A surface that mixes leucines and valines with acidic and basic side chains poses two problems at once: a binder has to cover the nonpolar patches without leaving nearby polar groups short of partners. The site here is such a surface, formed by helices and loops of a tail assembly chaperone E/41/14-like protein from Pseudomonadota, and the binder is a nanobody. Every structure and binding effect described is a computational prediction, with nothing measured.

Target sequence: MTTPTSKTIMLDTPIKRGQQTINEVTVRKPNAGELRGLSLSSLLTLDVNELGKLLPRITTPILHEPDIQQLDPADLVELGTGAISFFVKKDKQEALSPTA

Starting nanobody: QVQLVESGGGSVQAGGSLRLSCAASGVTGRLVSMGWFRQAPGKQREFVAAIYIRIDGTYYADSVKGRFTITRDNAKNTMYLQMDSLKPEDTAVYYCNAVSYSSSSGVRKYWGQGTQVTVSS

A model of the two together, with the target as the first chain:
């Protein structure tokens, strides 16, 4: 019934920002306004520059573009895939139920 | 070296069908997504469809929804695009795309050389 509108991702490589250490990041579903000015095709291919524009708008704690540019690749992929997951159709969701 | 080899392009009449294949070889690291883009003469390359492997999700451009179906053979790292109800505006060079990552090379995007699809009225 309820489709998740956010996902929390544990970072393999925590982000250090002054005295702050960020170990996990929550990514929420973007609204249409938050996609304004972005290339959907670039986001869909995990373009780091385009993700650097989107993720600051939808992450908690807020990841700034410099944080995103320095992410461990595995963390970048997890955050980017998390954001993309709100766009994709999971036509096979029922196939992952008990019959799958 | 990651290589993407497209096949299955050709010429068909409007309303016809084609099935494109894209075989990925030399993949080191983890494959994140595979997909299709297309470029018609005088136009920018546009997204067509993609599969996101870890989440088993698909995404289609509005212009192809209901007509195109993307699938993947997990055992072979081969992706397919079934194109039904083809229209002249589907005429383009179709490019396979893949995204992978590893700790040593980071996130990488790969492109095939393209395969021509021509739909005549």
């Amino acid at each position: 019934m309820t489709t998740p509108t956010s996902k929390t991702i544990m970072l393999d490589t925590p982000i250090k920002r002054g005295q702050q250490t960020i170990n996990e990041v929550t990514v929420r579903k973007p609204n249409a306004g938050e996609l304004r000015g972005l290339s959907l095709s670039s986001l869909l291919t995990l373009d780091v520059n385009e993700l650097g524009k989107l993720l600051p708008r939808i992450t908690t704690p807020i990841l700034h573009e410099p944080d995103i540019q320095q992410l461990d690749p595995a963390d970048l992929v997890e955050l980017g895939t998390g954001a993309i997951s709100f766009f994709v159709k999971k036509d096979k969701q029922e196939a992952l139920s008990p019959t799958a | 070296q990651v290589q993407l080899v497209e096949s299955g392009g050709g010429s068909v009449q409007a309303g016809g069908s084609l099935r494109l294949s894209c075989a990925a070889s030399g993949v080191t690291g983890r494959l994140v997504s595979m997909g299709w883009f297309r470029q018609a003469p005088g136009k920018q390359r546009e997204f067509v469809a993609a599969i996101y492997i870890r989440i088993d999700g698909t995404y289609y451009a509005d212009s192809v929804k209901g007509r195109f179906t993307i699938t993947r053979d997990n055992a072979k790292n081969t992706m397919y695009l079934q194109m039904d109800s083809l229209k002249p505006e589907d005429t383009a060079v179709y490019y396979c795309n893949a995204v992978s990552y590893s700790s040593s090379s980071g996130v990488r995007k790969y492109w095939g050389q393209g395969t021509q699809v021509t739909v005549s009225s």

Residues are numbered sequentially along each chain, without an antibody numbering scheme. At the start, the binder's framework residues F37 and F47 lie on the target's S41, L44 and T45. CDR2 reaches target residues from E78 to K89, while CDR3 covers T45 to D47 as well as P73, A74 and V77. Each variant is made from, and compared with, the reference, meaning the best design so far.

The first variant has V to A at position 32 in CDR1 and R to N at position 54 in CDR2, and is predicted to associate with the target more readily than the starting design. The smaller A32 keeps the target's V77 but lets go of L46. N54 replaces a salt bridge to the target's E78 with hydrogen bonds to E78 and T81, also packing against T81. The pose shifts, bringing binder residues Y60 and K65 onto the target's D91 and breaking the backbone hydrogen bond between binder T58 and target K89. A short amide may fit here better than a long arginine, though neither mutation is tested alone. Both enter the reference.

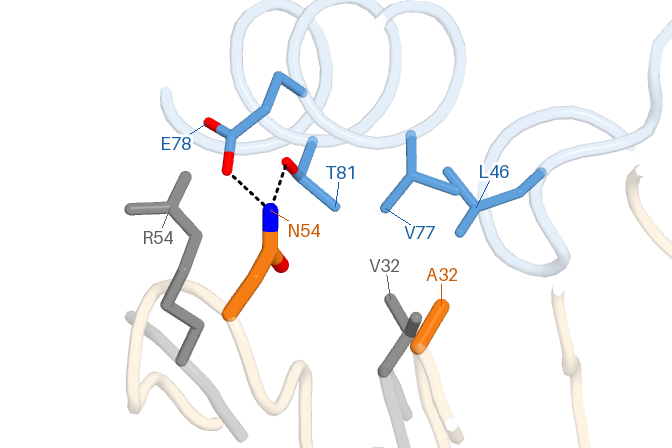
V to A at position 32 and R to N at position 54 near the target's L46, V77, E78 and T81, with old side chains gray, new ones orange and target residues blue. In every panel, a dashed line is a polar contact in that particular model; a bond that most other predictions lack is treated as absent in the text.

The predicted effect of Y to R at position 52 in CDR2, with V to A at position 107 in CDR3, is strongly negative. No reliable pose emerges. In the reference, Y52 hydrogen-bonds to the backbone of the target's L44 and rests against L44, T81 and I84, while V107 touches the target's P73 and L76. Putting a charge into the first patch and trimming contact with the second could both do harm.

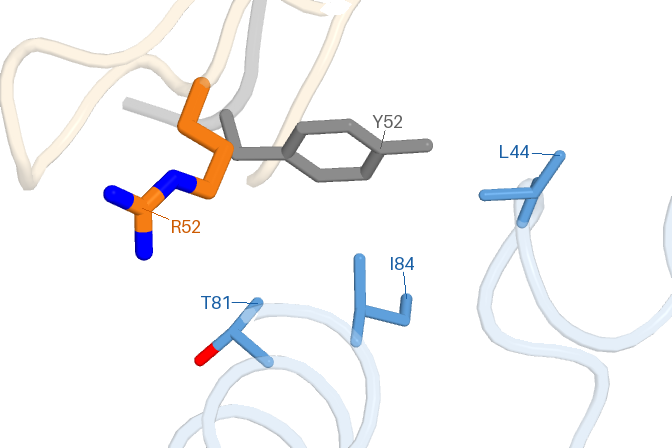
Y to R at position 52, laid onto the reference pose, with the target's L44, T81 and I84.

Relative to the reference, V to F at position 107 alone makes a much poorer predicted binder. The ring leaves the target's P73 and L76 for L46 and V77, the pose shifts, and the binder's V99 loses target T45. The patch is nonpolar, so the trouble is probably fit more than chemistry.

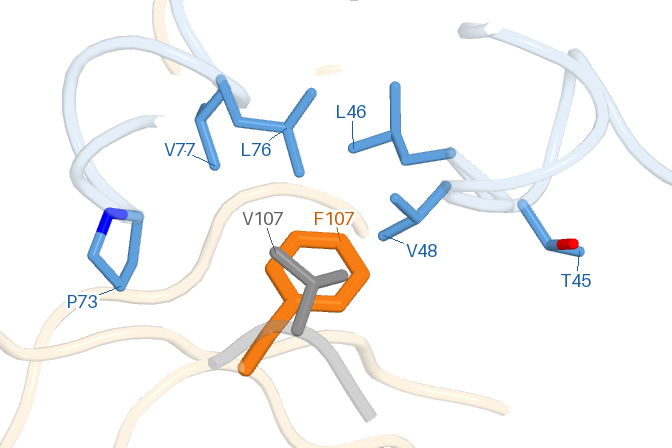
V to F at position 107, with the target's L46, P73, L76 and V77.

If the binder takes on Y to S at position 59 in CDR2, plus G to F at position 106 and V to I at position 107 in CDR3, its engagement will likely be severely impaired. S59 still touches the target's V88, and F106, like the glycine, only grazes P73. I107 trades the target's P73 for V48 and V77 while keeping L76. These modest changes do not explain so large a drop.

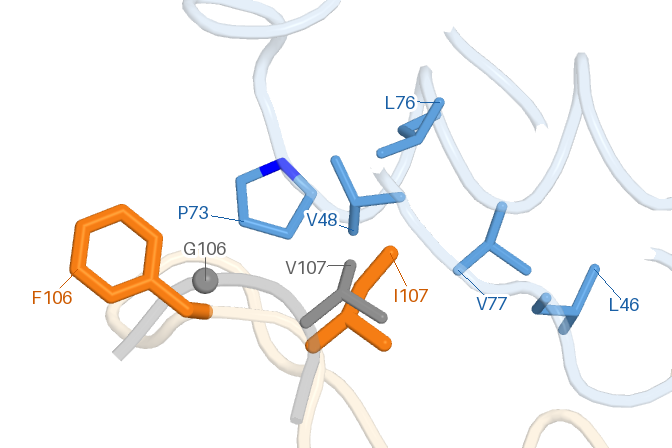
G to F at position 106 and V to I at position 107, with the target's V48, P73, L76 and V77.

A variant with V to W at position 107 is predicted to associate less readily than the reference. The indole spreads over the target's L46, V48, L76 and V77 but misses P73, and the binder's V99 comes off L46. Covering more nonpolar surface evidently need not help. Tryptophan costs less than phenylalanine, so size alone does not set the penalty.

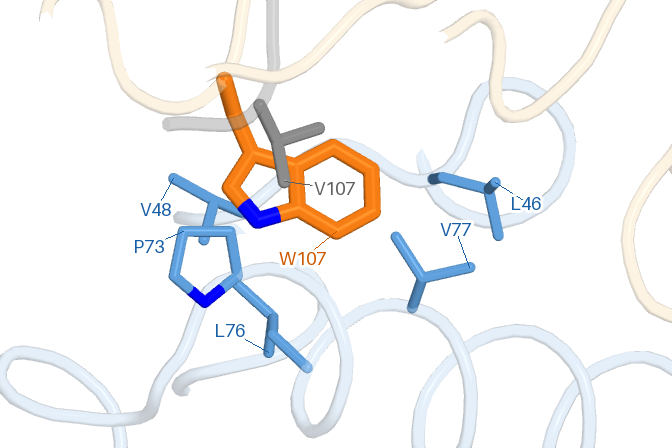
V to W at position 107, with the target's L46, V48, P73, L76 and V77.

The computed effect of S to T at position 33 in CDR1, with Y to L at position 52, is negative. T33 brushes the target's L44, L46 and T81, where serine had no steady contact. L52 cannot make tyrosine's hydrogen bond to the target's L44 backbone and scarcely reaches T81 and I84. The loss of that anchor is the likelier cause.

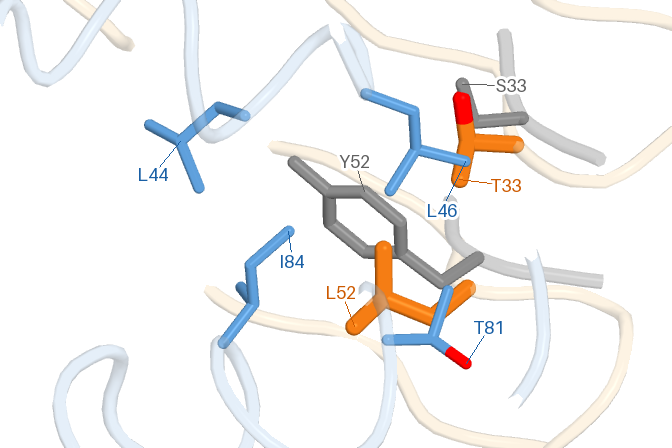
S to T at position 33 and Y to L at position 52, with the target's L44, L46, T81 and I84.

Combining I to H at position 55 in CDR2 with V to H at position 99 and S to Y at position 103 in CDR3 gives a far poorer predicted binder. The complex cannot be modelled with confidence. In the reference, I55 sits on the target's T81, V99 on T45 and L46, and S103 just skims P73. All three replacements are bulky rings, so crowding is possible, but no single culprit can be named.

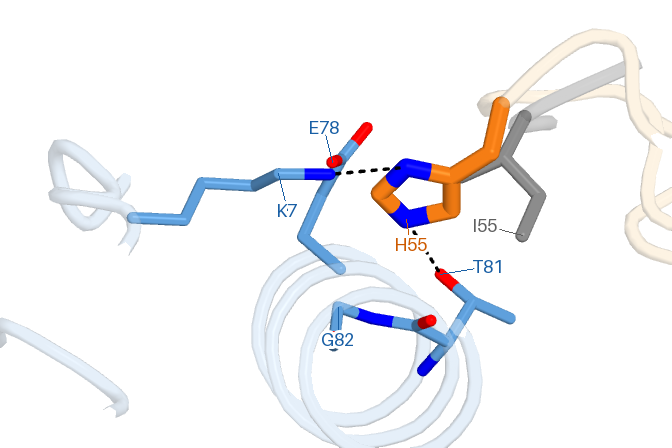
I to H at position 55, with the target's K7, E78, T81 and G82.

With N to D at position 54 and V to M at position 107, engagement is expected to be impaired. D54 loses the hydrogen bonds to the target's E78 and T81, plausibly because a carboxylate lacks the amide's donor and repels the glutamate. M107 gains the target's L46 and V77 but gives up P73, and the pose moves.

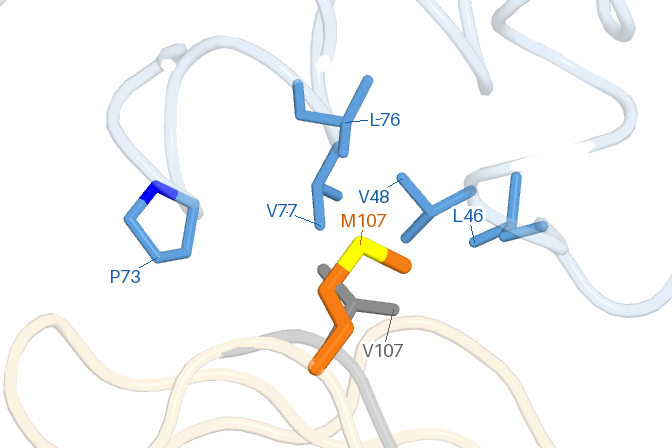
V to M at position 107, with the target's L46, P73, L76 and V77.

The variant carrying only Y to L at position 59 is predicted to associate more readily than the reference. There, tyrosine touches just the target's V88, whereas leucine reaches L44, F87 and V88. A compact, branched hydrocarbon seems to nest better in this nonpolar cluster. The binder's Y60 and K65 lose the target's D91, which suggests that those contacts are dispensable. L59 is carried forward.

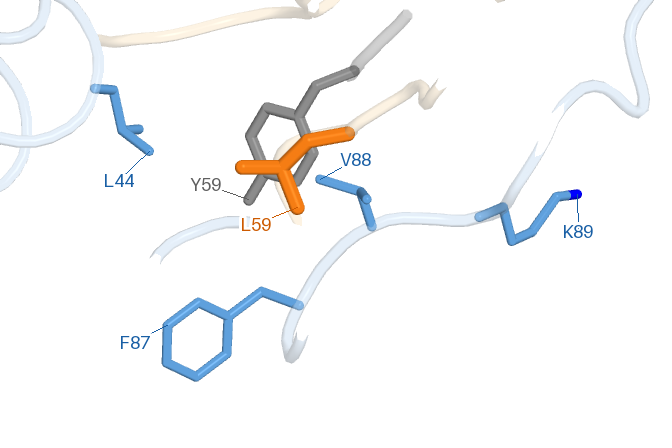
Y to L at position 59, with the target's L44, F87, V88 and K89.

The modelled effect of D to N at position 56 in CDR2, with L to W at position 59, is strongly negative. N56 settles on the target's L96, where aspartate only grazed K90. W59 keeps the target's L44 and V88 but loses F87, and the pose shifts. The indole may be too broad for the space leucine fills, though position 56 could share the blame.

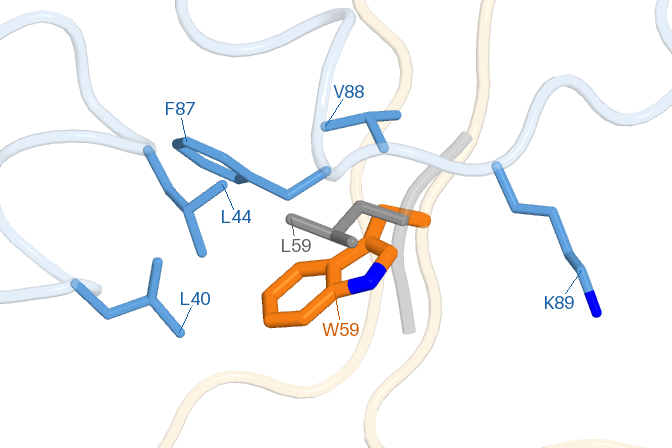
L to W at position 59, with the target's L40, L44, F87 and V88.

Together, I to N at position 51 and D to Q at position 56 in CDR2, with V to Q at position 99, make a better predicted binder. I51 had no steady contact, but N51 hydrogen-bonds to the target's D91. Q56 pairs backbone to backbone with D91, and the binder's T58 also bonds to it, while I55 gains the target's V88. Q99 keeps target T45 and releases L46, and binder V107 comes off target P73. Supplying donors to D91 while removing a nearby negative charge is a plausible explanation, but the contributions cannot be separated. All three join the reference.

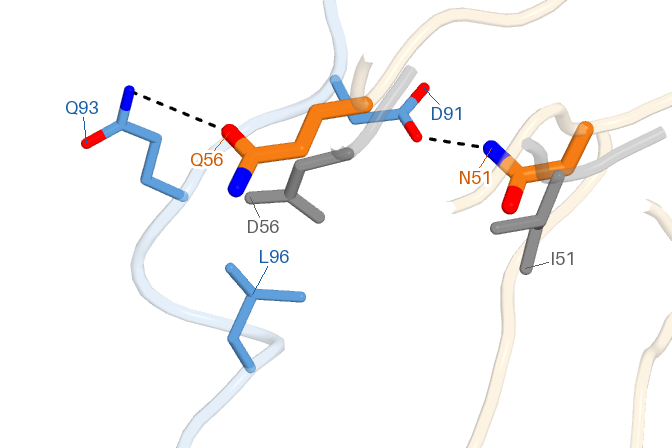
I to N at position 51 and D to Q at position 56, with the target's D91, Q93 and L96.

If the binder adopts G to M at position 57 in CDR2 and L to F at position 59, its engagement will likely be weakened. G57 makes a backbone hydrogen bond to the target's D91, whereas M57 lies against S85 and K89. F59 trades target F87 for V88. As the pose shifts, the binder's N51 loses D91, and I55 loses both V88 and a backbone hydrogen bond to the target's K90. The new packing apparently does not repay the lost bonds.

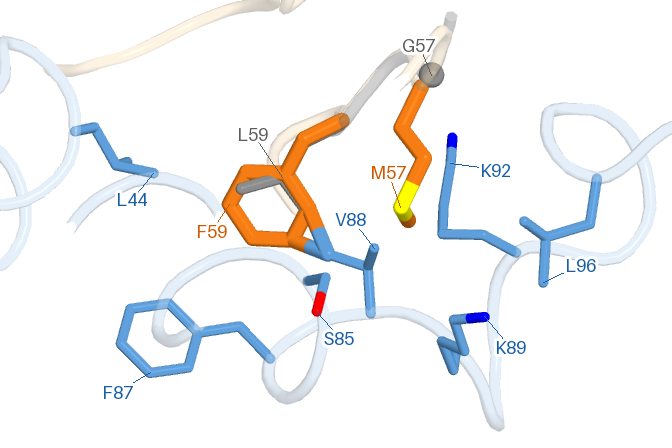
G to M at position 57 and L to F at position 59, the old binder laid onto the new pose, with the target's L44, S85, F87, V88 and K89.

A variant with N to D at position 54 and G to I at position 57 is predicted to associate far less readily. D54 has no steady partner, again forfeiting the target's E78 and T81. I57 touches target S85 instead of bonding to D91, the pose moves, and the same N51 and I55 contacts disappear. Two polar attachments of CDR2 fail at once, which may account for the size of the loss.

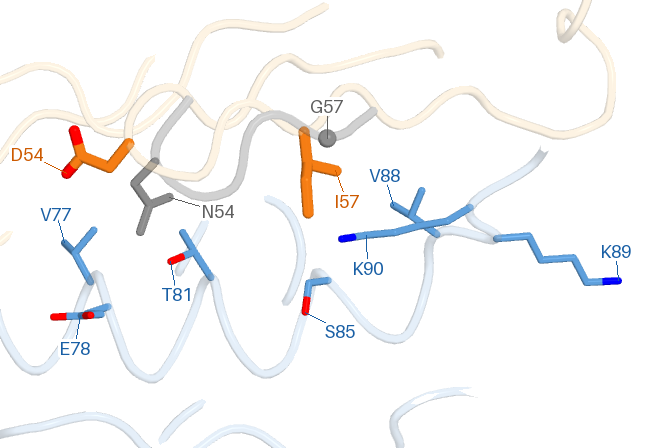
N to D at position 54 and G to I at position 57, with the target's E78, T81, S85 and K90.

The predicted effect of Q to G at position 56 and G to Y at position 106 is sharply negative. G56 retains the backbone bond to the target's D91. Y106 goes well beyond glycine's light touch on the target's P73, packing against V48, P73 and L76 and bonding to the I68 backbone. The binder's N54 does lose its bond to target E78, but the contacts otherwise leave the drop unexplained.

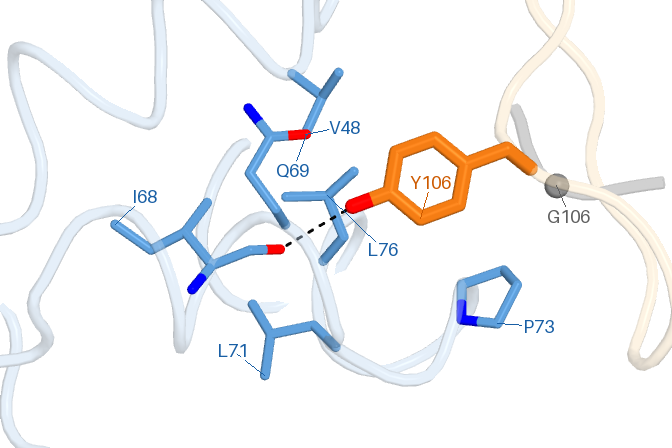
G to Y at position 106, with the target's V48, I68, P73 and L76.

Relative to the reference, G to A at position 57, Q to W at position 99 and Y to N at position 101 in CDR3 make a much poorer predicted binder. No dependable pose is found. The mutations alter the glycine bonded to the target's D91, add bulk beside T45, and remove the ring covering P73, A74 and V77. Any of these could be responsible.

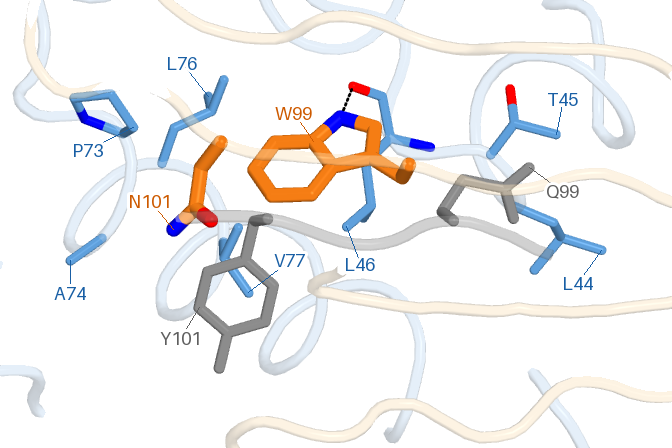
Q to W at position 99 and Y to N at position 101, with the target's T45, L46, P73, A74 and V77.

With G to R at position 57 and N to T at position 97 in CDR3, engagement is expected to suffer. Position 97 only brushes the target's T45 either way. R57 loses the bond to target D91 and merely grazes S85 and V88, while the pose shifts and the N51 and I55 contacts break again. That such different side chains bring the same disruption suggests the loop needs glycine's small size or backbone freedom.

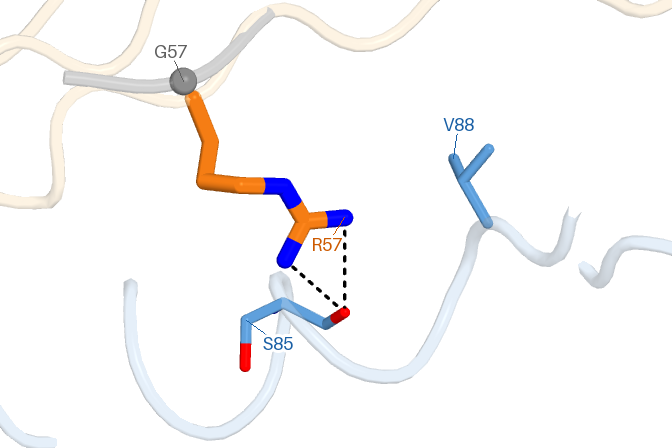
G to R at position 57, the old binder laid onto the new pose, with the target's S85 and V88.

The variant with Y to I at position 101 alone is predicted to associate less readily than the reference. Isoleucine keeps the target's P73 and V77 but loses A74, so tyrosine's broad ring probably covers this helix face better.

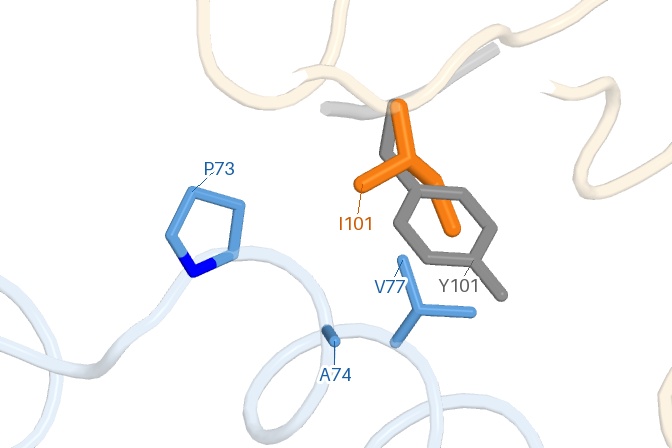
Y to I at position 101, with the target's P73, A74 and V77.

The best design overall carries A32, N51, N54, Q56, L59 and Q99. It has a confidently modelled interface and is predicted to bind far better than the starting nanobody.

Final sequence: QVQLVESGGGSVQAGGSLRLSCAASGVTGRLASMGWFRQAPGKQREFVAANYINIQGTLYADSVKGRFTITRDNAKNTMYLQMDSLKPEDTAVYYCNAQSYSSSSGVRKYWGQGTQVTVSS

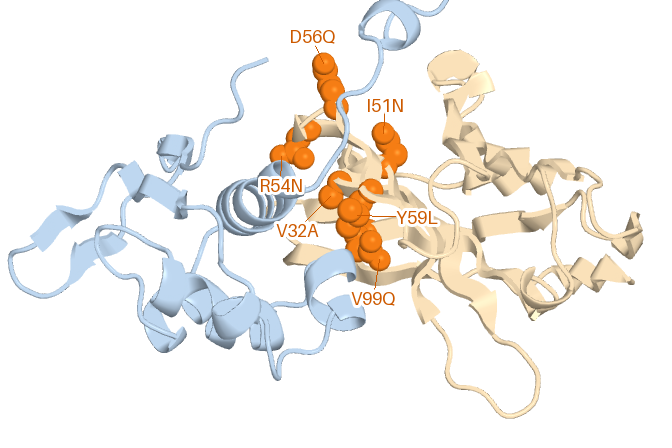
The whole final complex, with the target pale blue, the binder pale orange and side chains that differ from the start as orange spheres.

The predictions favor a binder that grips this target mainly through CDR2. They favor tyrosine at position 52 for the target's L44 backbone and I84, a neutral amide at 54 for E78 and T81, and leucine at 59 for L44 and F87. N51, Q56, G57 and T58 supply hydrogen bonds around the target's D91, with I55 packing on T81, S85 and V88. In CDR3, tyrosine is preferred at 101, and valine at 107 outperforms the aromatics tried alone. The binder's F37 and F47, and K109 with its salt bridge to the target's D47, persist in the final interface but are never varied.

The predictions disfavor aromatic rings at 59 and 107. They also argue against aspartate at 54, any side chain at 57 and bulk at 106, although those are seen only alongside other mutations. On this surface, extra nonpolar contact is not enough, and the favored designs pair well-fitted packing with intact CDR2 hydrogen bonds.